The starting design was a 126-residue nanobody (VHH), modelled with its three CDRs and part of its framework against a type II toxin-antitoxin system RelE/ParE family toxin from Bacteroidota. Every structure and reported effect came from a computed prediction of the interface, with nothing measured.

Target sequence: MAYRLQFFDEVIVDIQEAKNWYKEQKDGLEIKFSLAVEIALERITKFPTAYSIRYKNIRLIYTKTFPYVIHYYVDELHQLVVITAIVHRKRHPDTARKRV

Starting binder sequence: EVQLLESGGGEVQPGGSLRLSCAASGFTFSTYIMSWYRQAPGKQREWVSTILSSGRTRYAESVKGRFTISRDNAKNTLYLQMSSLRAEDTAVYYCAAYNGRVISPSGLRRLLLGYWGQGTLVTVKP

This is the structural model for those sequences.
Amino acid sequence: MAYRLQFFDEVIVDIQEAKNWYKEQKDGLEIKFSLAVEIALERITKFPTAYSIRYKNIRLIYTKTFPYVIHYYVDELHQLVVITAIVHRKRHPDTARKRV
Amino acid sequence: EVQLLESGGGEVQPGGSLRLSCAASGFTFSTYIMSWYRQAPGKQREWVSTILSSGRTRYAESVKGRFTISRDNAKNTLYLQMSSLRAEDTAVYYCAAYNGRVISPSGLRRLLLGYWGQGTLVTVKP
């Protein structure tokens, strides 16, 4: 049984910002970005502990094609994957780290 | 029933200012993420700004420094203060509300599904 997802509120805006940026580059690119994120999220809900912990209790998964990193922790008691950030891989690491 | 009602649109000269309002009812306003979007004639709807329930704000690059989003939780009202207006700001402006809950990965597109107002027209004329 796959884990459920929960998002920090900041992640909604992370997605809005990224989609807006890609749409400004080329119409349709924001849709491909969204799909890449969905695929990565599907993987971690099925295999929540496949990726090692990188800081505190946070694990990372990279989107394919797009240079974005999804930060998350696993709440095994409630069977949740909690998404804390979706940010460009070149973004200053404190952007995501300050949320936890 | 959820309702979002935008107001404050109108005609304005370049460099001018307008304040948009969005009156909300039918949900717990203080816990929702609120956004402004806009749609120019012949273009797709684009994100303008978001204010979180915490009060933190984010802006599209094209409006940073010129637009200020705010909310008044006591009045269930979202605002957009627009200044230094330009012709490219001409659009129908929409208020949107999201509760931020996503239960499955296939629901990512539903992150942006929420409640939408009918829009208010802003025209910046030379």

Numbering ran sequentially along each chain, without an antibody scheme. The binder's Ile33, Leu52, Ser53, Arg56 and Arg58, from CDR1 and CDR2, lay along a target helix carrying Asp9, Glu10, Ile12, Val13 and Glu17. On that helix, target Gln16 formed hydrogen bonds with binder Ser35, Tyr37, Trp47 and Thr50. CDR3 reached across to the target's strand at Leu5 and Phe7 and to a second helix, where binder Arg109 paired with target Glu38. This design was the first parent.

The leucine 108 to isoleucine variant showed essentially unchanged predicted binding to the target. In CDR3, the leucine had rested against target Val37 and Glu38, whereas the isoleucine touched Leu5, Glu38 and Leu41. Binder Pro105 meanwhile lost target Leu5, Leu41 and Glu42, so hydrophobic packing seemed to have been redistributed with no net benefit. The parent was kept.

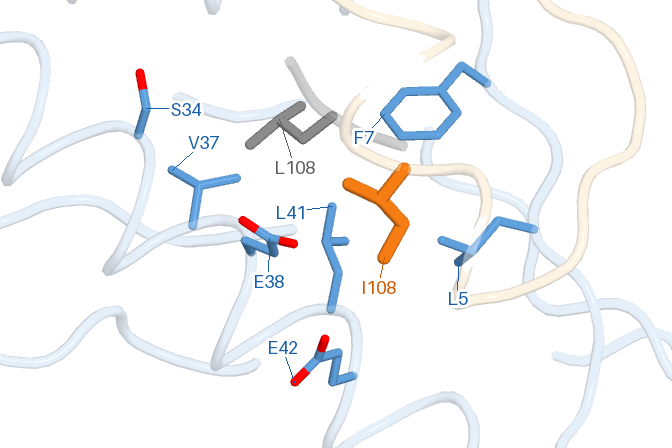
Leucine 108 to isoleucine, with the old side chain gray, the new one orange, and target residues including Leu5, Val37, Glu38 and Leu41 blue. Here and below, any dashes link polar atoms that lie close in one sampled model; the discussion ignores those that don't recur across predictions.

With serine 35 to aspartate and leucine 52 to isoleucine, the design ranked far below the parent as a predicted binder. Ser35 in CDR1 had hydrogen-bonded to target Gln16, and Leu52 in CDR2 had covered target Asp9, Glu10 and Val13. The variant could not be placed reliably on the target. Burying a charge or altering the leucine's branching might each have been costly.

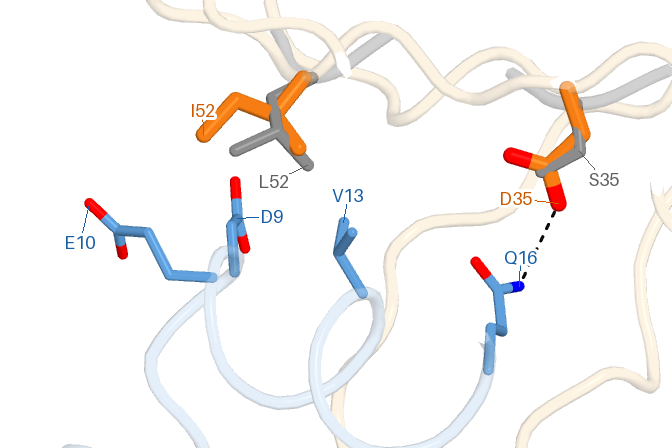
Serine 35 to aspartate and leucine 52 to isoleucine, with target Asp9, Glu10, Val13 and Gln16.

Scored proline 105 to leucine. Predicted verdict: neutral. This CDR3 proline had touched target Leu5, Leu41, Glu42 and Thr45, of which the leucine retained only Glu42, and binder Leu108 lost target Val37. The contacts did not explain why thinner packing cost so little. The proline stayed.

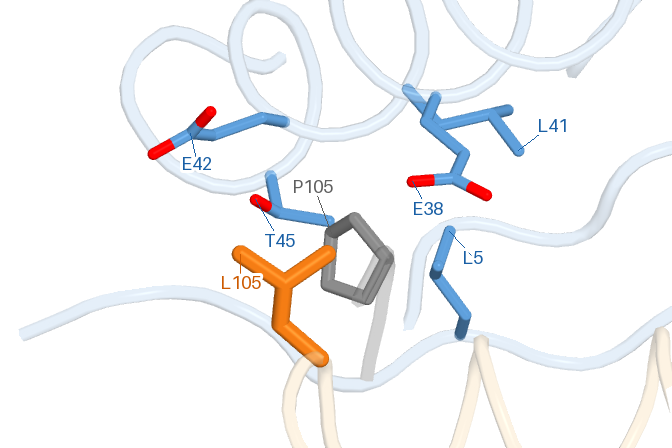
Proline 105 to leucine, near target Leu5, Leu41, Glu42 and Thr45.

Carrying leucine 52 to tyrosine and serine 104 to tryptophan, the binder was predicted to bind far worse than the parent. No dependable complex emerged. Binder Leu52 had sat directly on the first target helix, while Ser104 in CDR3 had only grazed target Leu5. Either aromatic ring could have demanded more room than was available.

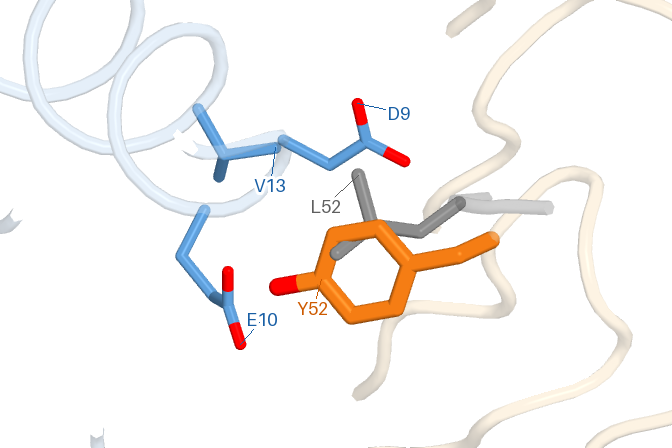
Leucine 52 to tyrosine, with target Asp9, Glu10 and Val13.

The isoleucine 33 to tyrosine variant showed sharply reduced predicted binding. Ile33 in CDR1 had fitted against target Asp9 and Ile12, and with tyrosine there the binder's placement became uncertain. The site appeared to suit a compact aliphatic group better than a long aromatic one.

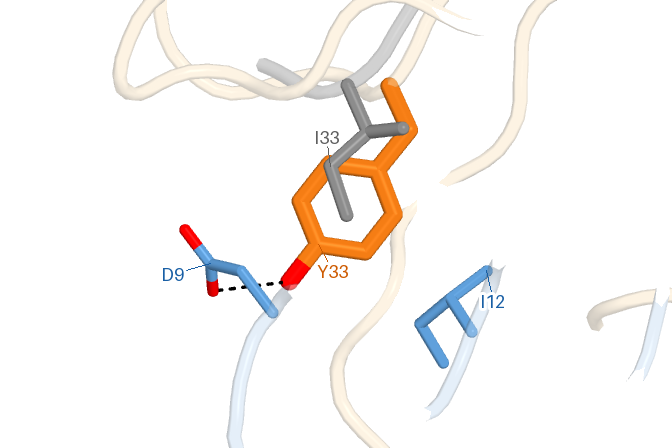
Isoleucine 33 to tyrosine, beside target Asp9 and Ile12.

With arginine 58 to leucine and glycine 100 to tyrosine, predicted binding fell far below the parent's. Arg58 in CDR2 had lain on target Val13 and formed a salt bridge with Glu17, while Gly100 in CDR3 had brushed target Phe7 and Ile12. Without a trustworthy structure, loss of the charge pair could not be distinguished from crowding at the glycine.

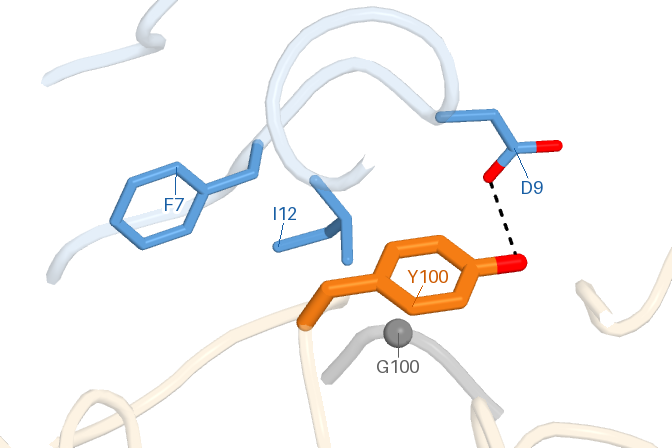
Glycine 100 to tyrosine, with target Phe7, Asp9 and Ile12.

Scored leucine 52 to lysine. Predicted verdict: large loss. A positive charge might have complemented target Asp9 and Glu10, yet no clear binding mode was found. This single change suggested that the binder's nonpolar contact there, which included target Val13, mattered more than matching the nearby acids.

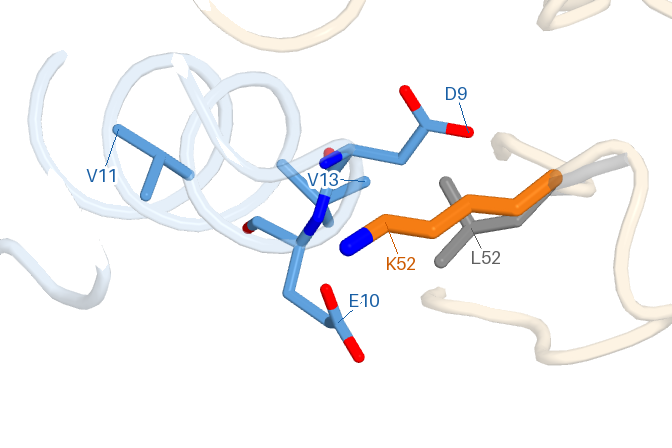
Leucine 52 to lysine, laid onto the parent's pose, near target Asp9, Glu10 and Val13.

Carrying leucine 52 to asparagine and leucine 108 to histidine, the binder was expected to bind much more weakly than the parent. The two leucines had each contacted a different target helix, and both replacements were more polar. Lost hydrophobic packing was a plausible cause, although the modelled complex was too uncertain to show it.

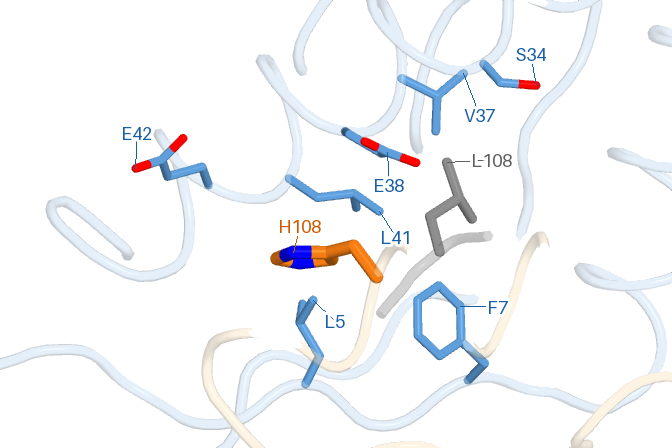
Leucine 108 to histidine, near target Phe7, Val37, Glu38 and Leu41.

The variant combining arginine 58 to asparagine with leucine 112 to serine showed greatly reduced predicted binding. Asparagine lacked the charge that had paired with target Glu17, and serine lacked the bulk that Leu112 in CDR3 had set against target Gln16. No reliable arrangement resulted, and either change could have been responsible.

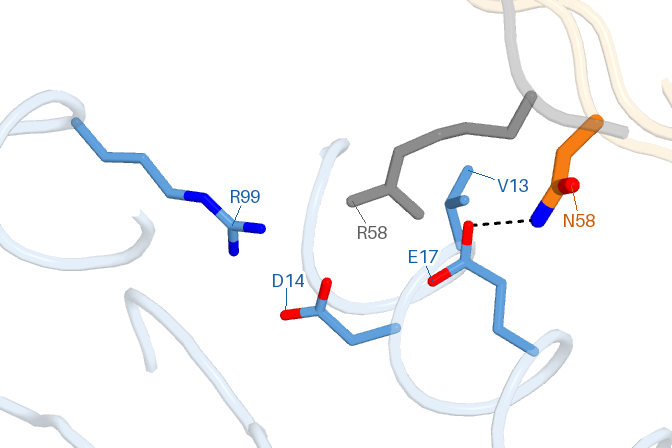
Arginine 58 to asparagine, with target Val13, Asp14, Glu17 and Arg99.

With serine 53 to tyrosine, the design ranked far below the parent in predicted binding. Ser53 in CDR2 had hydrogen-bonded to target Asp9. The tyrosine also made such a bond and added packing against the same residue, so the contacts alone did not account for the drop.

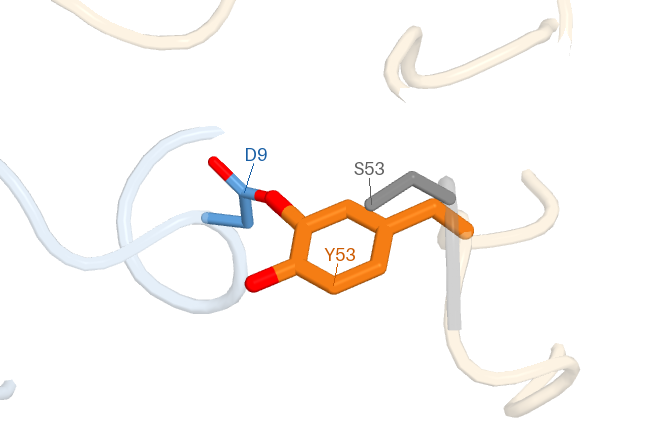
Serine 53 to tyrosine, beside target Asp9.

Scored serine 35 to histidine together with leucine 111 to isoleucine. Predicted verdict: large loss. Binder Ser35 had bonded to target Gln16, and Leu111 in CDR3 had leaned on target Phe7. The variant had no well-defined position on the target, which left open whether the polar contact, the aromatic packing or both had suffered.

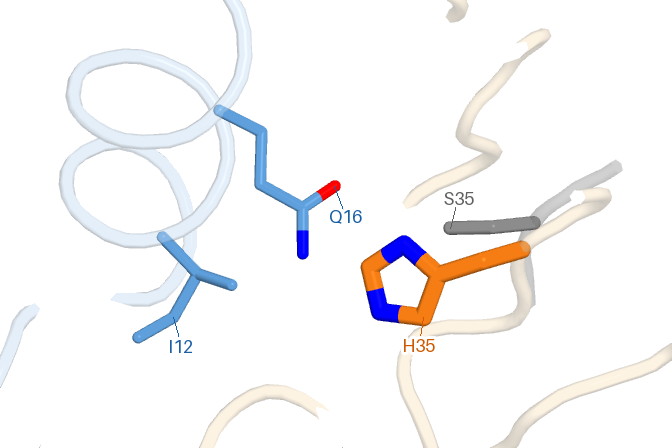
Serine 35 to histidine, with target Ile12 and Gln16.

Carrying serine 53 to glutamate and arginine 109 to serine, the binder was predicted to bind far worse than the parent. Binder Glu53 put a negative charge beside target Asp9, where there had been a hydrogen bond. In CDR3, the salt bridge to target Glu38 gave way to a backbone hydrogen bond. Both changes probably worsened the match to this acidic surface.

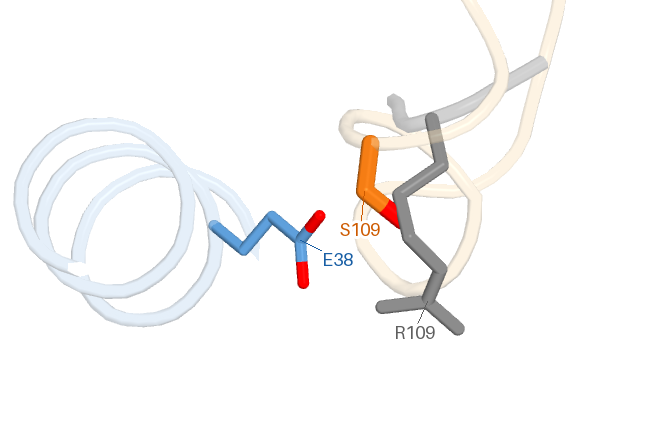
Arginine 109 to serine, beside target Glu38.

The variant combining arginine 56 to serine with leucine 108 to isoleucine showed improved predicted binding. Arg56 in CDR2 had formed a salt bridge with target Glu10, whereas the serine made no persistent contact. Binder Ile108 now nestled among target Phe7, Ser34, Val37 and Leu41, a largely nonpolar patch. Since the isoleucine alone had been neutral, the gain presumably came from the serine or from the combination. This variant became the parent.

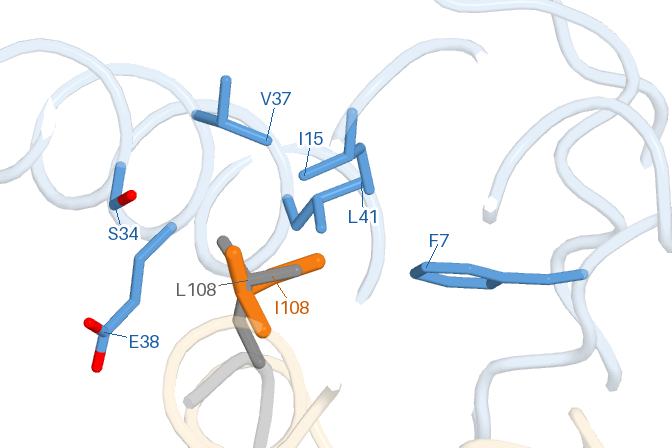
Leucine 108 to isoleucine, near target Phe7, Ser34, Val37 and Leu41.

With isoleucine 33 to glutamate and leucine 52 to histidine, predicted binding ranked far below that of the new parent. Both original side chains had touched target Asp9. An acid there could have been repelled, and histidine could have fitted target Val13 poorly, but no credible complex was available to check either idea.

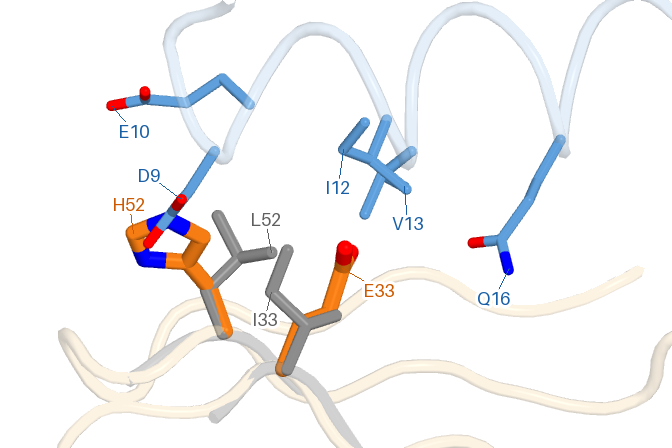
Isoleucine 33 to glutamate and leucine 52 to histidine, laid onto the parent's pose, near target Asp9, Glu10, Ile12 and Val13.

Scored isoleucine 33 to valine together with serine 106 to histidine. Predicted verdict: gain. The smaller valine still met target Asp9 and Ile12. In CDR3, Ser106 had skimmed target Glu38, and the histidine found no lasting partner. Elsewhere, binder Gly100 gained a backbone-to-backbone hydrogen bond with target Phe7, while binder Val102 and Ile103 gained packing with target Arg4 and Leu5, respectively. The parent's salt bridge from Arg58 to target Asp14 disappeared, as did some CDR3 contact with target Ser34 and Leu41. Closer pairing with the target strand may have outweighed those losses, though neither change could be credited alone. Both were carried forward.

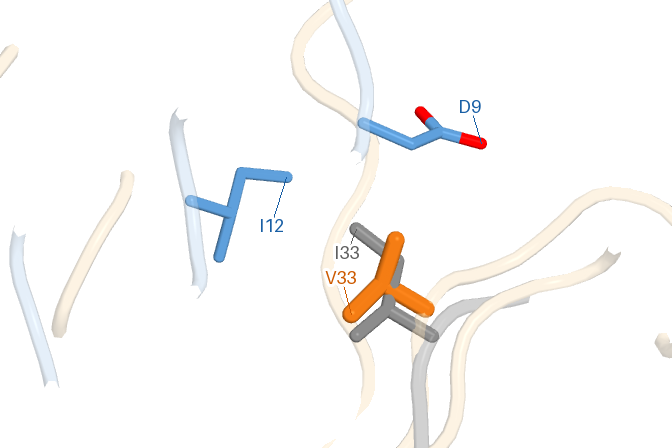
Isoleucine 33 to valine, with target Asp9 and Ile12.

Carrying serine 35 to tyrosine, the binder was predicted to bind better than the parent. The serine's hydrogen bond to target Gln16 was replaced by packing against that residue. Binder Tyr98 also gained packing and a hydrogen bond there, and framework Tyr37 gained a bond to target Asn20, while binder Trp47 lost its packing with target Gln16, Glu17 and Asn20. Tyrosines, offering both a flat face and a hydroxyl, seemed to enclose the glutamine well. Aspartate and histidine at binder position 35 had come with other changes on an earlier parent, so they gave no clean comparison. This variant became the parent.

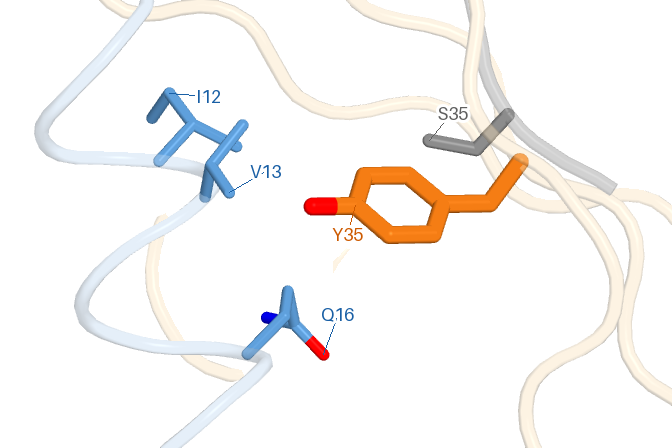
Serine 35 to tyrosine, with target Ile12, Val13 and Gln16.

The glycine 100 to valine variant showed greatly reduced predicted binding. The valine touched target Ile12, as binder Tyr35 now did, but the backbone hydrogen bond to target Phe7 was gone, along with the bond from binder Tyr37 to target Asn20. A branched side chain probably kept the loop from approaching the strand as glycine could, consistent with the earlier variant containing tyrosine here. The change was dropped.

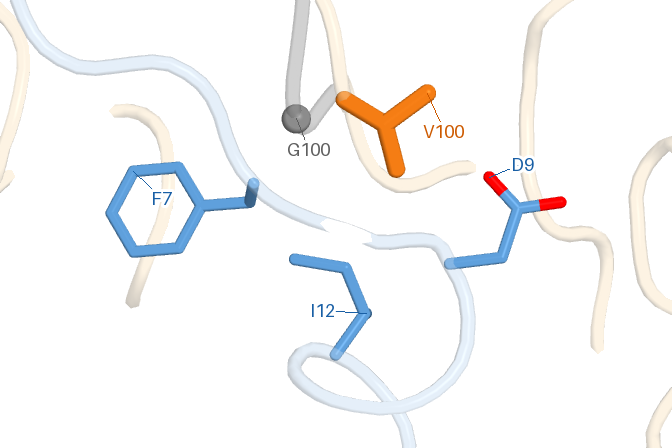
Glycine 100 to valine, with target Phe7, Asp9 and Ile12.

The best design overall carried isoleucine 33 to valine, serine 35 to tyrosine, arginine 56 to serine, serine 106 to histidine and leucine 108 to isoleucine. It ranked far above the start in predicted binding, and its interface was modelled with confidence.

Final binder sequence: EVQLLESGGGEVQPGGSLRLSCAASGFTFSTYVMYWYRQAPGKQREWVSTILSSGSTRYAESVKGRFTISRDNAKNTLYLQMSSLRAEDTAVYYCAAYNGRVISPHGIRRLLLGYWGQGTLVTVKP

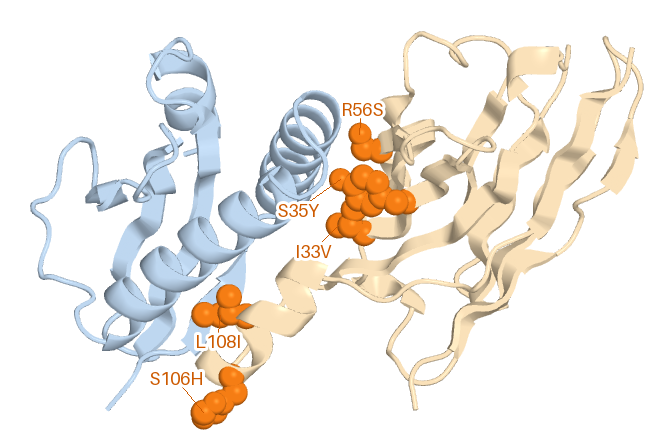
The whole final complex, with the target pale blue, the binder pale orange, and side chains that differ from the start as orange spheres.

The predictions favored a CDR3 lying backbone to backbone with the target strand, with glycine at binder position 100 bonded to target Phe7 and binder Ile103 bonded to target Leu5. Aliphatic side chains at binder positions 108, 111 and 112 covered target Leu5, Phe7, Ile12, Ile15 and Leu41, while binder Arg109 supplied a positive partner for target Glu38. Along the first target helix, the favored binder had a compact hydrophobic residue at 33, leucine at 52, a small serine at 53, and tyrosines at 35, 37 and 98 around target Gln16. Binder Arg58 remained against target Val13, although its replacements were only tested in pairs.

Binder position 105 tolerated leucine, and the salt bridge from position 56 was dispensable alongside Ile108. The predictions argued most directly against tyrosine at binder positions 33 or 53, lysine at 52 and valine at 100. Paired changes also suggested avoiding acids next to target Asp9 and polar replacements for the binder's interface leucines.